The target is chemotaxis protein CheY from Sporocytophaga.

Target sequence: MEKVNCVLLVDDDEISNYLSERVIKKLEFSNKVKKSTNGEEALLYLAKHCCTFDDIYFPELILLDNNMPEMTGIEFLESLKAMNISTQDRMKVVVLTATANPKEEARMKELGISGFLTKPLTEEKLLEVVSTI

Starting nanobody, numbered sequentially along the chain: QVQLVETGGGLVQAGGSLRLSCATSGFTFSYHAMGWYRQAPGKERELVASITVLSRTNYADSVKGRFTISRDNAKNTISLEMNSLKPDDTAVYYCNIIGRLLRVPDNWGQGTQVTVSS

Backbone model:
């Protein structure tokens, strides 16, 4: 089956995480879906799972909201880059956010995101971005 | 097993047209962005046209306006319509999947030769 091992959802909005999880499961794109409601929790999860060979919990795809309290999506991306994870080329980050700000989008692209989507996640949006990365 | 079979190449005079076809099997075609690549002697293989799952297209500057990529999900095929051909378009043309996130085994077909005479 053509799947990733794990998708990590990083969004403080639990309803958004729930809806995105349903889209991912319907398309059968992933064996696991991990939901995090803040950036620090997500970074701790990554630190735990980044460097174990054959880790089925390693998130090959991250769907990241920018508009989170405490740690924005941009700040999350900056922290992730600073972690210098050895398996980072296997990890693809797609931003999923309610608003499109050109300056923020440009900054996120500089930080190495693989895609940029507006909410809500749909089957078509997910399939379109995943098929190119 | 992923299979990609390119057809439709041949010898054509400059200014002429060709239509390439690619038959695919061994993967879920509708889940993947697809591309046409070409490789001229002594050069690296380059992407010349791409088409996404939602049929959004992109072209290399050297072929933009002359080549058209299309897909048929019912037949699991992609096509490349090539117009206003130039000698510089001479190459072996290949089709393949573009993205690798969904872990499809890497494989290439034999390609189809396109030769454009002046």
């Amino acid at each position: 089956m053509e799947k990733v091992n794990c998708v990590l959802l990083v969004d403080d909005d639990e309803i958004s995480n729930y809806l995105s999880e349903r889209v991912i499961k319907k398309l059968e794109f992933s064996n696991k879906v991990k939901k995090s409601t803040n950036g620090e929790e997500a970074l701790l999860y990554l630190a735990k799972h980044c460097c174990t060979f054959d880790d089925i919990y390693f998130p090959e795809l991250i769907l990241l909201d920018n508009n989170m309290p405490e740690m924005t999506g941009i700040e999350f991306l900056e922290s992730l880059k600073a972690m210098n994870i050895s398996t980072q080329d296997r990890m693809k980050v797609v931003v999923l956010t309610a608003t499109a700000n050109p300056k923020e989008e440009a900054r996120m692209k500089e930080l190495g995101i693989s895609g940029f989507l507006t909410k809500p996640l749909t089957e078509e949006k997910l399939l379109e971005v995943v098929s190119t990365i | 097993q992923v299979q990609l079979v390119e057809t439709g190449g041949g010898l054509v005079q400059a200014g002429g047209s060709l239509r390439l076809s690619c038959a695919t099997s061994g993967f879920t075609f509708s889940y993947h962005a697809m591309g046409w690549y070409r490789q001229a002697p002594g050069k690296e293989r380059e992407l010349v046209a791409s088409i996404t799952v939602l049929s959004r297209t992109n072209y290399a500057d050297s072929v933009k306006g002359r080549f058209t990529i299309s897909r048929d999900n019912a037949k699991n095929t992609i096509s490349l319509e090539m117009n206003s051909l130039k000698p510089d378009d001479t190459a072996v043309y290949y089709c393949n999947i573009i993205g690798r996130l969904l872990r499809v085994p890497d494989n290439w077909g034999q390609g189809t030769q396109v030769t454009v005479s002046s």

All structures and outcomes here are computed predictions, untested by experiment.

## Trial 1: T28V

The binder's Thr28, in CDR1, hydrogen-bonds to target Glu2 through backbone and side chain. What happens when T28V swaps its hydroxyl for a methyl?

The variant comes out far behind in the prediction, with no reliable placement on the target. Valine is nearly the same size, so the lost hydroxyl is the likely cause.

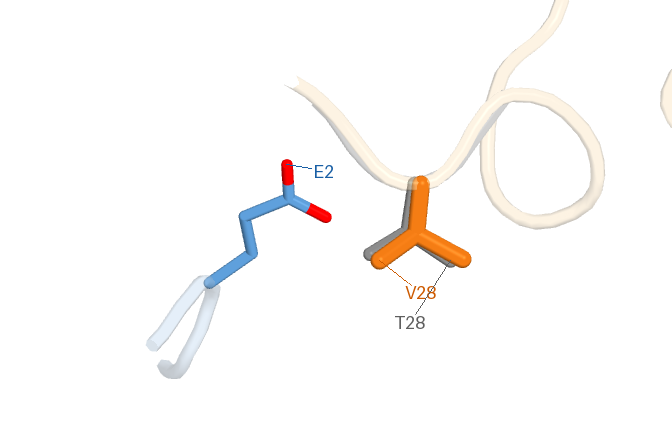
T28V near target Glu2, overlaid on the baseline pose, with the old side chain gray, the new one orange and the target blue. Throughout, dashed lines are the polar contacts of just the one model drawn; the discussion ignores those that don't recur across predictions.

## Trial 2: Y31M

The binder's Tyr31 hydrogen-bonds to the target's Leu27 backbone and rests against its Phe29 and Leu127. Can methionine stand in, with Y31M?

The edit is computed to be unfavorable, and the pose becomes uncertain. Methionine suits nonpolar neighbors but has no side-chain donor for that hydrogen bond, which may be the cost.

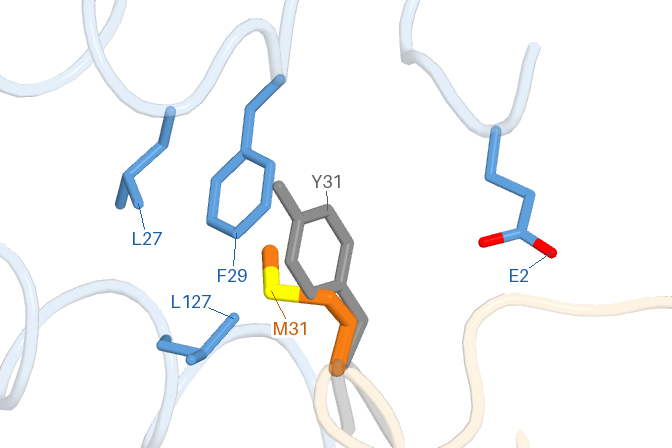
Y31M overlaid on the baseline pose, near target Leu27, Phe29 and Leu127.

## Trial 3: R56K/G99T

In the binder, Arg56 grazes target Glu128, and Gly99 shares a backbone hydrogen bond with target Ser131. How does R56K/G99T fare?

It comes out ahead in the prediction and becomes the baseline. Lys56 stays peripheral, and Thr99 has no consistent contact in this model. The binder's Arg100 now lies against target Ser131, Thr132 and Ile133, while it and neighboring Leu101 lose their backbone bonds to Ile133, and binder Ala33 eases off Ser131. Threonine may reshape CDR3, but neither edit can be credited alone.

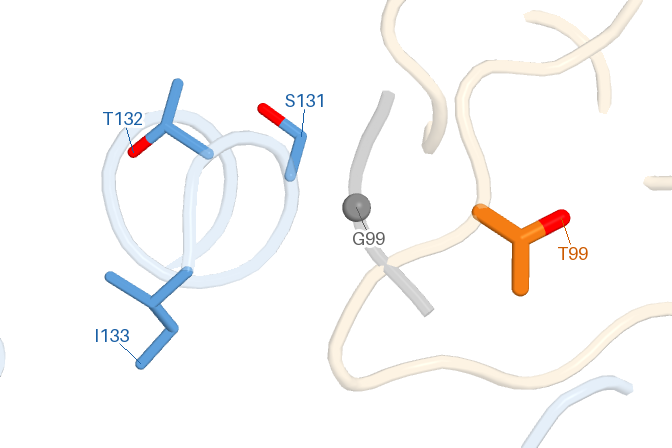
G99T beside target Ser131, Thr132 and Ile133.

## Trial 4: V104A

The binder's Val104, in CDR3, leans on target Glu2. Does trimming it with V104A matter?

The edit is predicted to be very harmful, leaving no dependable pose. Valine's branches may help seat the glutamate or brace the binder's loop.

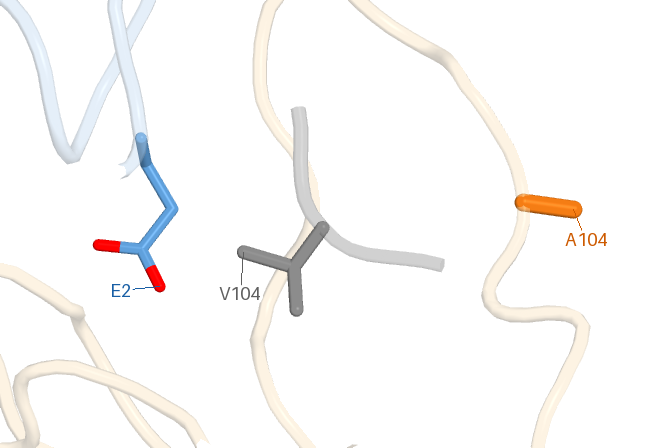
V104A overlaid on the baseline pose, near target Glu2.

## Trial 5: Y31S/R103P

Binder Tyr31 bonds to the target's Leu27 backbone and touches its Leu127, while binder Arg103 forms a salt bridge with target Glu60, close to the like charge of target Arg90. What does Y31S/R103P do?

It falls far behind in the prediction and cannot be placed reliably. Serine probably lacks tyrosine's reach, while proline removes the charge and constrains the backbone. Either could be responsible.

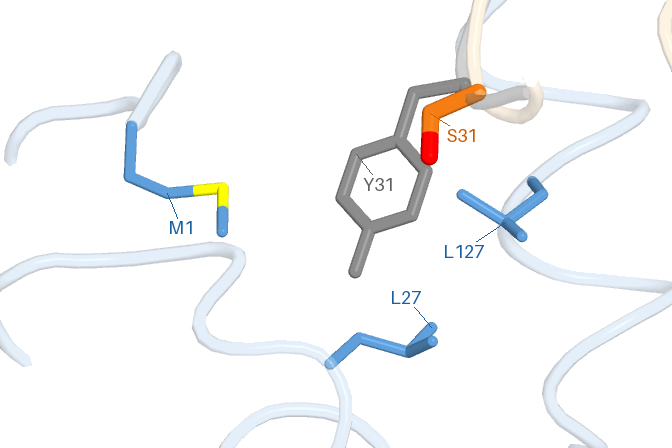
Y31S overlaid on the baseline pose, near target Leu27 and Leu127.

## Trial 6: V53R

The backbone of binder Val53, in CDR2, hydrogen-bonds to target Glu128. What if V53R puts a positive charge near that acid?

This is computed to be strongly unfavorable, and no clear pose emerges. Arginine may be too bulky where the backbone approaches the target's helix so closely.

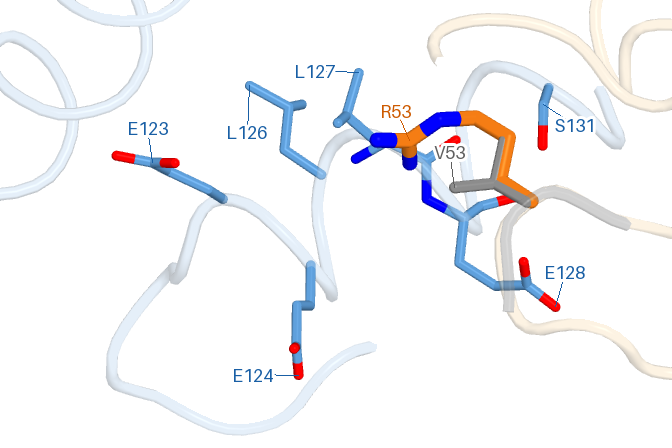
V53R overlaid on the baseline pose, near target Glu124, Leu127 and Glu128.

## Trial 7: F27P/T28D

Binder Phe27 only brushes target Glu2, the hydrogen-bond partner of binder Thr28. Where does F27P/T28D land?

Far behind in the prediction, without a trustworthy pose. Aspartate probably repels the glutamate, and proline may distort CDR1, but this trial cannot separate them.

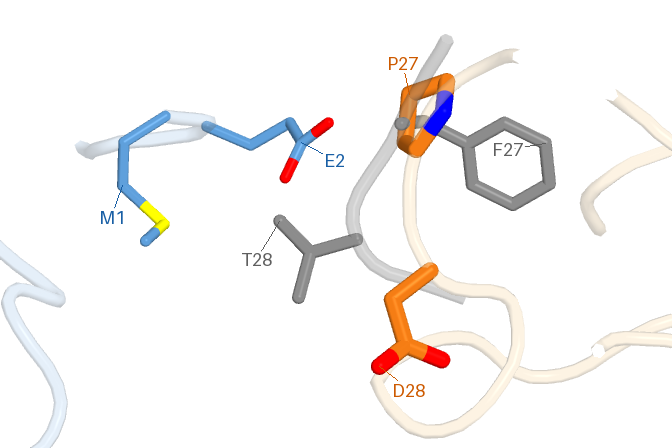
F27P/T28D overlaid on the baseline pose, near target Met1 and Glu2.

## Trial 8: F27A

What about F27A alone, which removes the ring from binder Phe27, a residue in only glancing contact with target Glu2?

It is predicted to be very harmful, and the placement becomes unreliable. Target contacts don't explain this; the ring may support CDR1 from within.

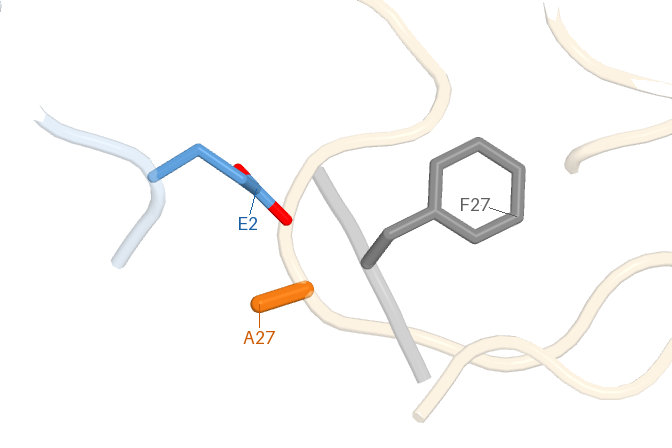
F27A overlaid on the baseline pose, near target Glu2.

## Trial 9: H32Y

In the baseline, binder His32 lightly touches target Glu2 and Ser131. How does the larger ring of H32Y compare?

It comes out behind in the prediction. Tyr32 reaches target Met1, binder Leu102 trades target Lys3 for Val130, and binder Thr28 loses its backbone bond to Glu2. The added bulk may displace the target's N-terminus.

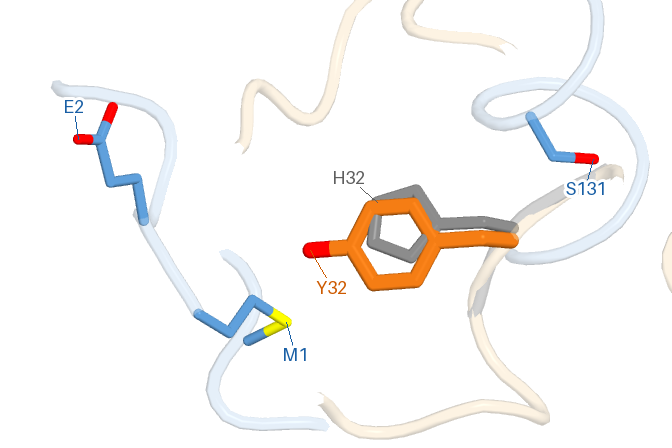
H32Y with target Met1, Glu2 and Ser131.

## Trial 10: G26S/T28I

Binder Gly26 skims target Glu2, while binder Thr28 hydrogen-bonds to it. What follows from G26S/T28I?

The pair is computed to be highly unfavorable, with no settled pose. Serine may contribute, but every replacement of Thr28 so far removes its hydroxyl, suggesting a shared cause.

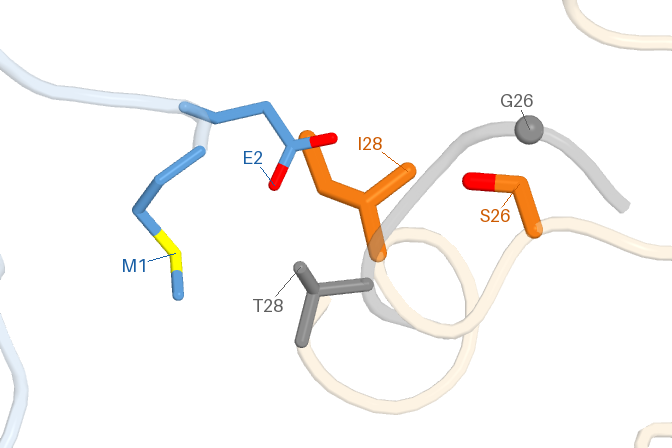
G26S/T28I overlaid on the baseline pose, near target Met1 and Glu2.

## Trial 11: A33G

Binder Ala33 makes marginal contact with target Ser131. What comes of removing its methyl with A33G?

The edit is predicted to be helpful and joins the baseline. Gly33 is just as marginal against Ser131, so its contacts offer no explanation. Extra room or flexibility may let the neighboring loops settle.

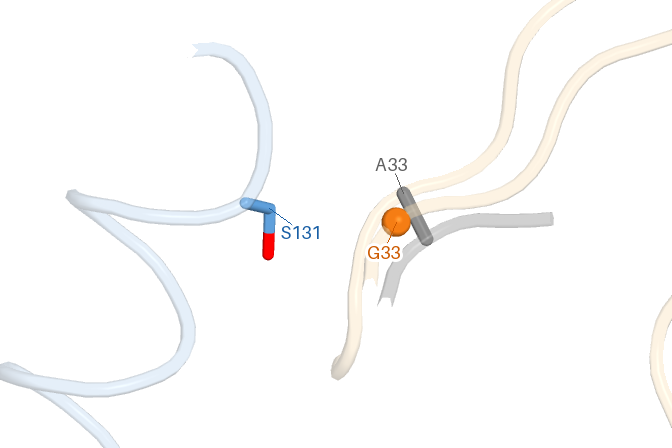
A33G beside target Ser131.

## Trial 12: T52N/L101F

Binder Thr52 hydrogen-bonds to target Glu128 and touches Ser131; binder Leu101 nestles among target Val4, Glu60, Leu61, Val130 and Ile133. How do these sites take T52N/L101F?

The variant ends up far behind in the prediction, its pose in doubt. Asparagine may misalign the hydrogen bond, or phenylalanine may crowd the pocket.

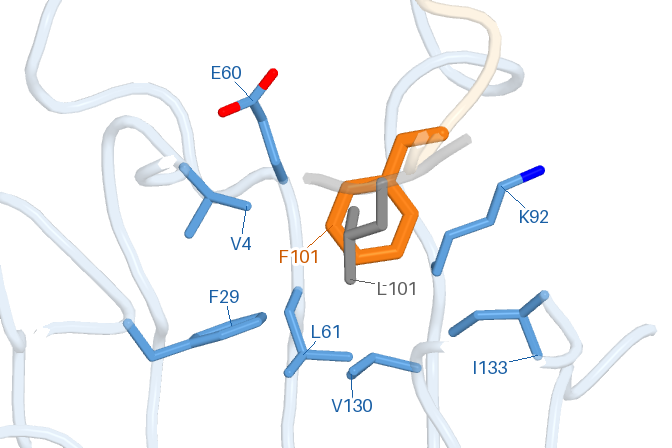
L101F among target Val4, Glu60, Leu61, Val130 and Ile133.

## Trial 13: T99K

Binder Thr99 now sits against target Ser131, bonding to that residue's backbone through its own backbone and hydroxyl. What does T99K change?

Lysine is computed to be strongly unfavorable. It contacts target Thr132 and Ile133 instead, while binder Val53 gains contact with Ser131. This packing apparently cannot replace the lost hydrogen bonds.

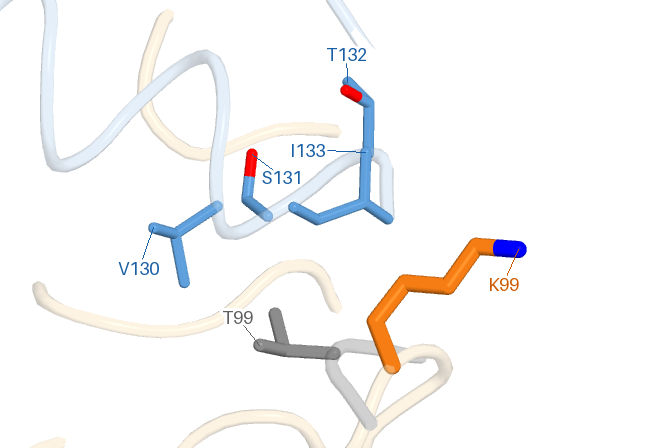
T99K with target Ser131, Thr132 and Ile133.

## Trial 14: Y31R

Binder Tyr31 still lies against target Leu27 and Leu127, bonding to the former's backbone. Can arginine stand in, with Y31R?

The edit is computed to be favorable and enters the baseline. Arg31 keeps these contacts, though binder Leu102 loses touch with target Lys3. Unlike methionine or serine, arginine shares tyrosine's combination of reach and a hydrogen-bond donor. That probably explains the fit, although the contacts don't explain the gain.

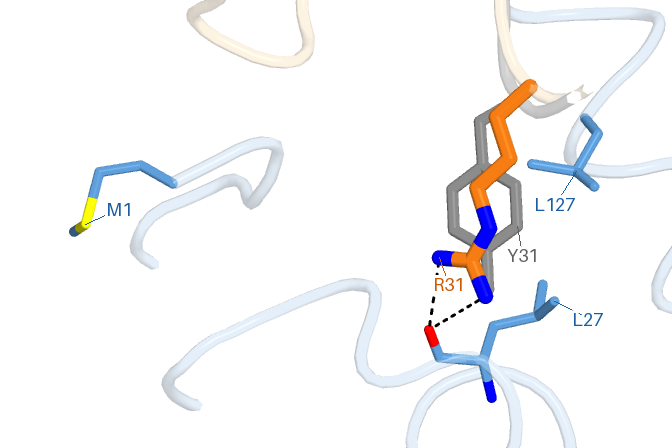
Y31R with target Met1, Leu27 and Leu127.

## Trial 15: L101F/L102G

Binder Leu101 fills its pocket and bonds to target Ile133 backbone to backbone; binder Leu102 bonds likewise to target Glu2 and touches Phe29. What happens when L101F/L102G enlarges one and shrinks the other?

The pair is predicted to be very harmful. Phe101 reaches target Lys92 and moves its backbone bond to target Val130, while Gly102 makes little contact. The pose shifts: binder His32, Ile97 and Thr99 meet target Met1, and binder Thr28 and Arg31 lose their hydrogen bonds. The leucines together probably keep the interface aligned.

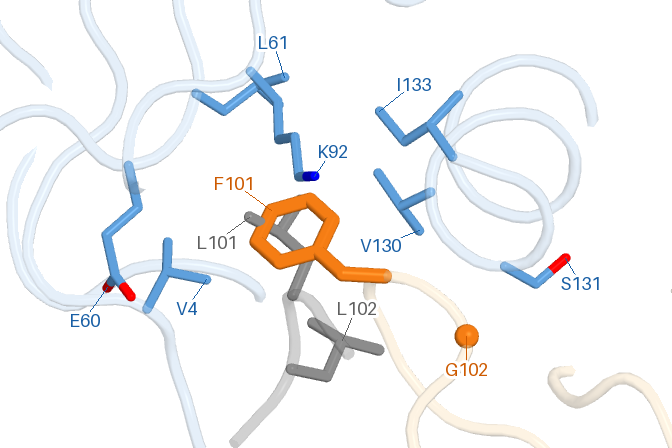
L101F/L102G among target Val4, Leu61, Lys92, Val130 and Ile133.

## Trial 16: I98D

Binder Ile98 hardly reaches target Ser131 and Thr132. Does I98D suit these polar neighbors?

It comes out far behind in the prediction, with no convincing pose. Such faint contacts explain little; isoleucine may support CDR3 through nonpolar packing that a charge disrupts.

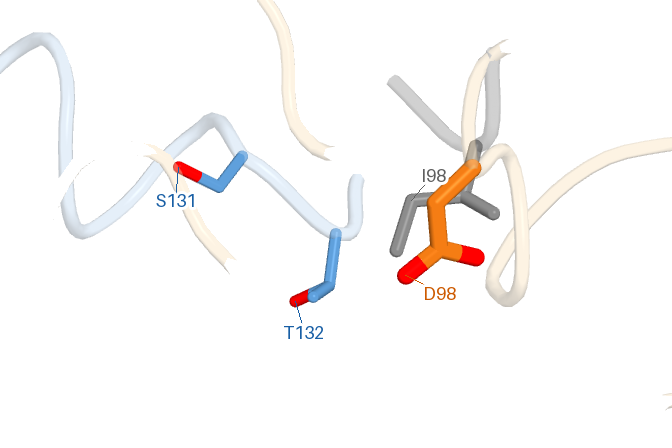
I98D overlaid on the baseline pose, near target Ser131 and Thr132.

## What does this target want?

The best design carries Y31R/A33G/R56K/G99T and comes out far ahead of the start in the prediction, with a confidently modelled interface.

Final sequence: QVQLVETGGGLVQAGGSLRLSCATSGFTFSRHGMGWYRQAPGKERELVASITVLSKTNYADSVKGRFTISRDNAKNTISLEMNSLKPDDTAVYYCNIITRLLRVPDNWGQGTQVTVSS

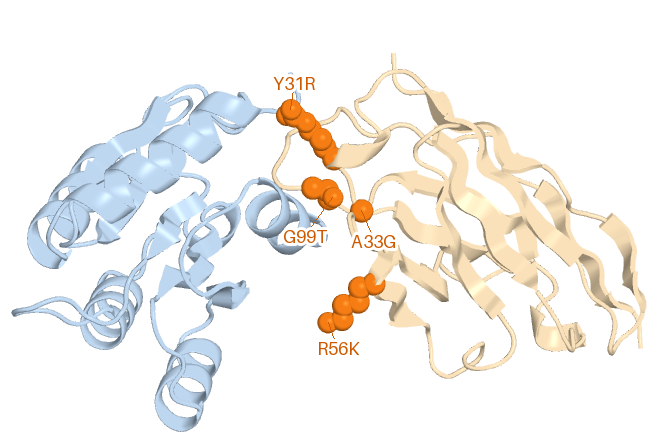
The final complex, with the target pale blue, the binder pale orange and the changed side chains as orange spheres.

In the binder's CDR1, the predictions favor Thr28 and His32 hydrogen-bonding to target Glu2, a long donor at position 31 for the target's Leu27 backbone, and glycine at 33. In CDR2, the best model holds target Glu128 with the Thr52 hydroxyl and the backbones of Val53 and Leu54.

In CDR3, they favor threonine at 99 against target Ser131, leucine at 101 in the largely nonpolar pocket, and Leu102 and Val104 against target Glu2. Binder Arg103 keeps its salt bridge to target Glu60, although positions 52, 101, 102 and 103 are never edited alone.

The predictions disfavor losing the binder's hydrogen-bond donors at 28, 31 or 99, adding bulk at 32 or 53, and trimming 104. They also favor keeping its hydrophobic Phe27 and Ile98: a residue that scarcely meets the target may still hold a loop in shape.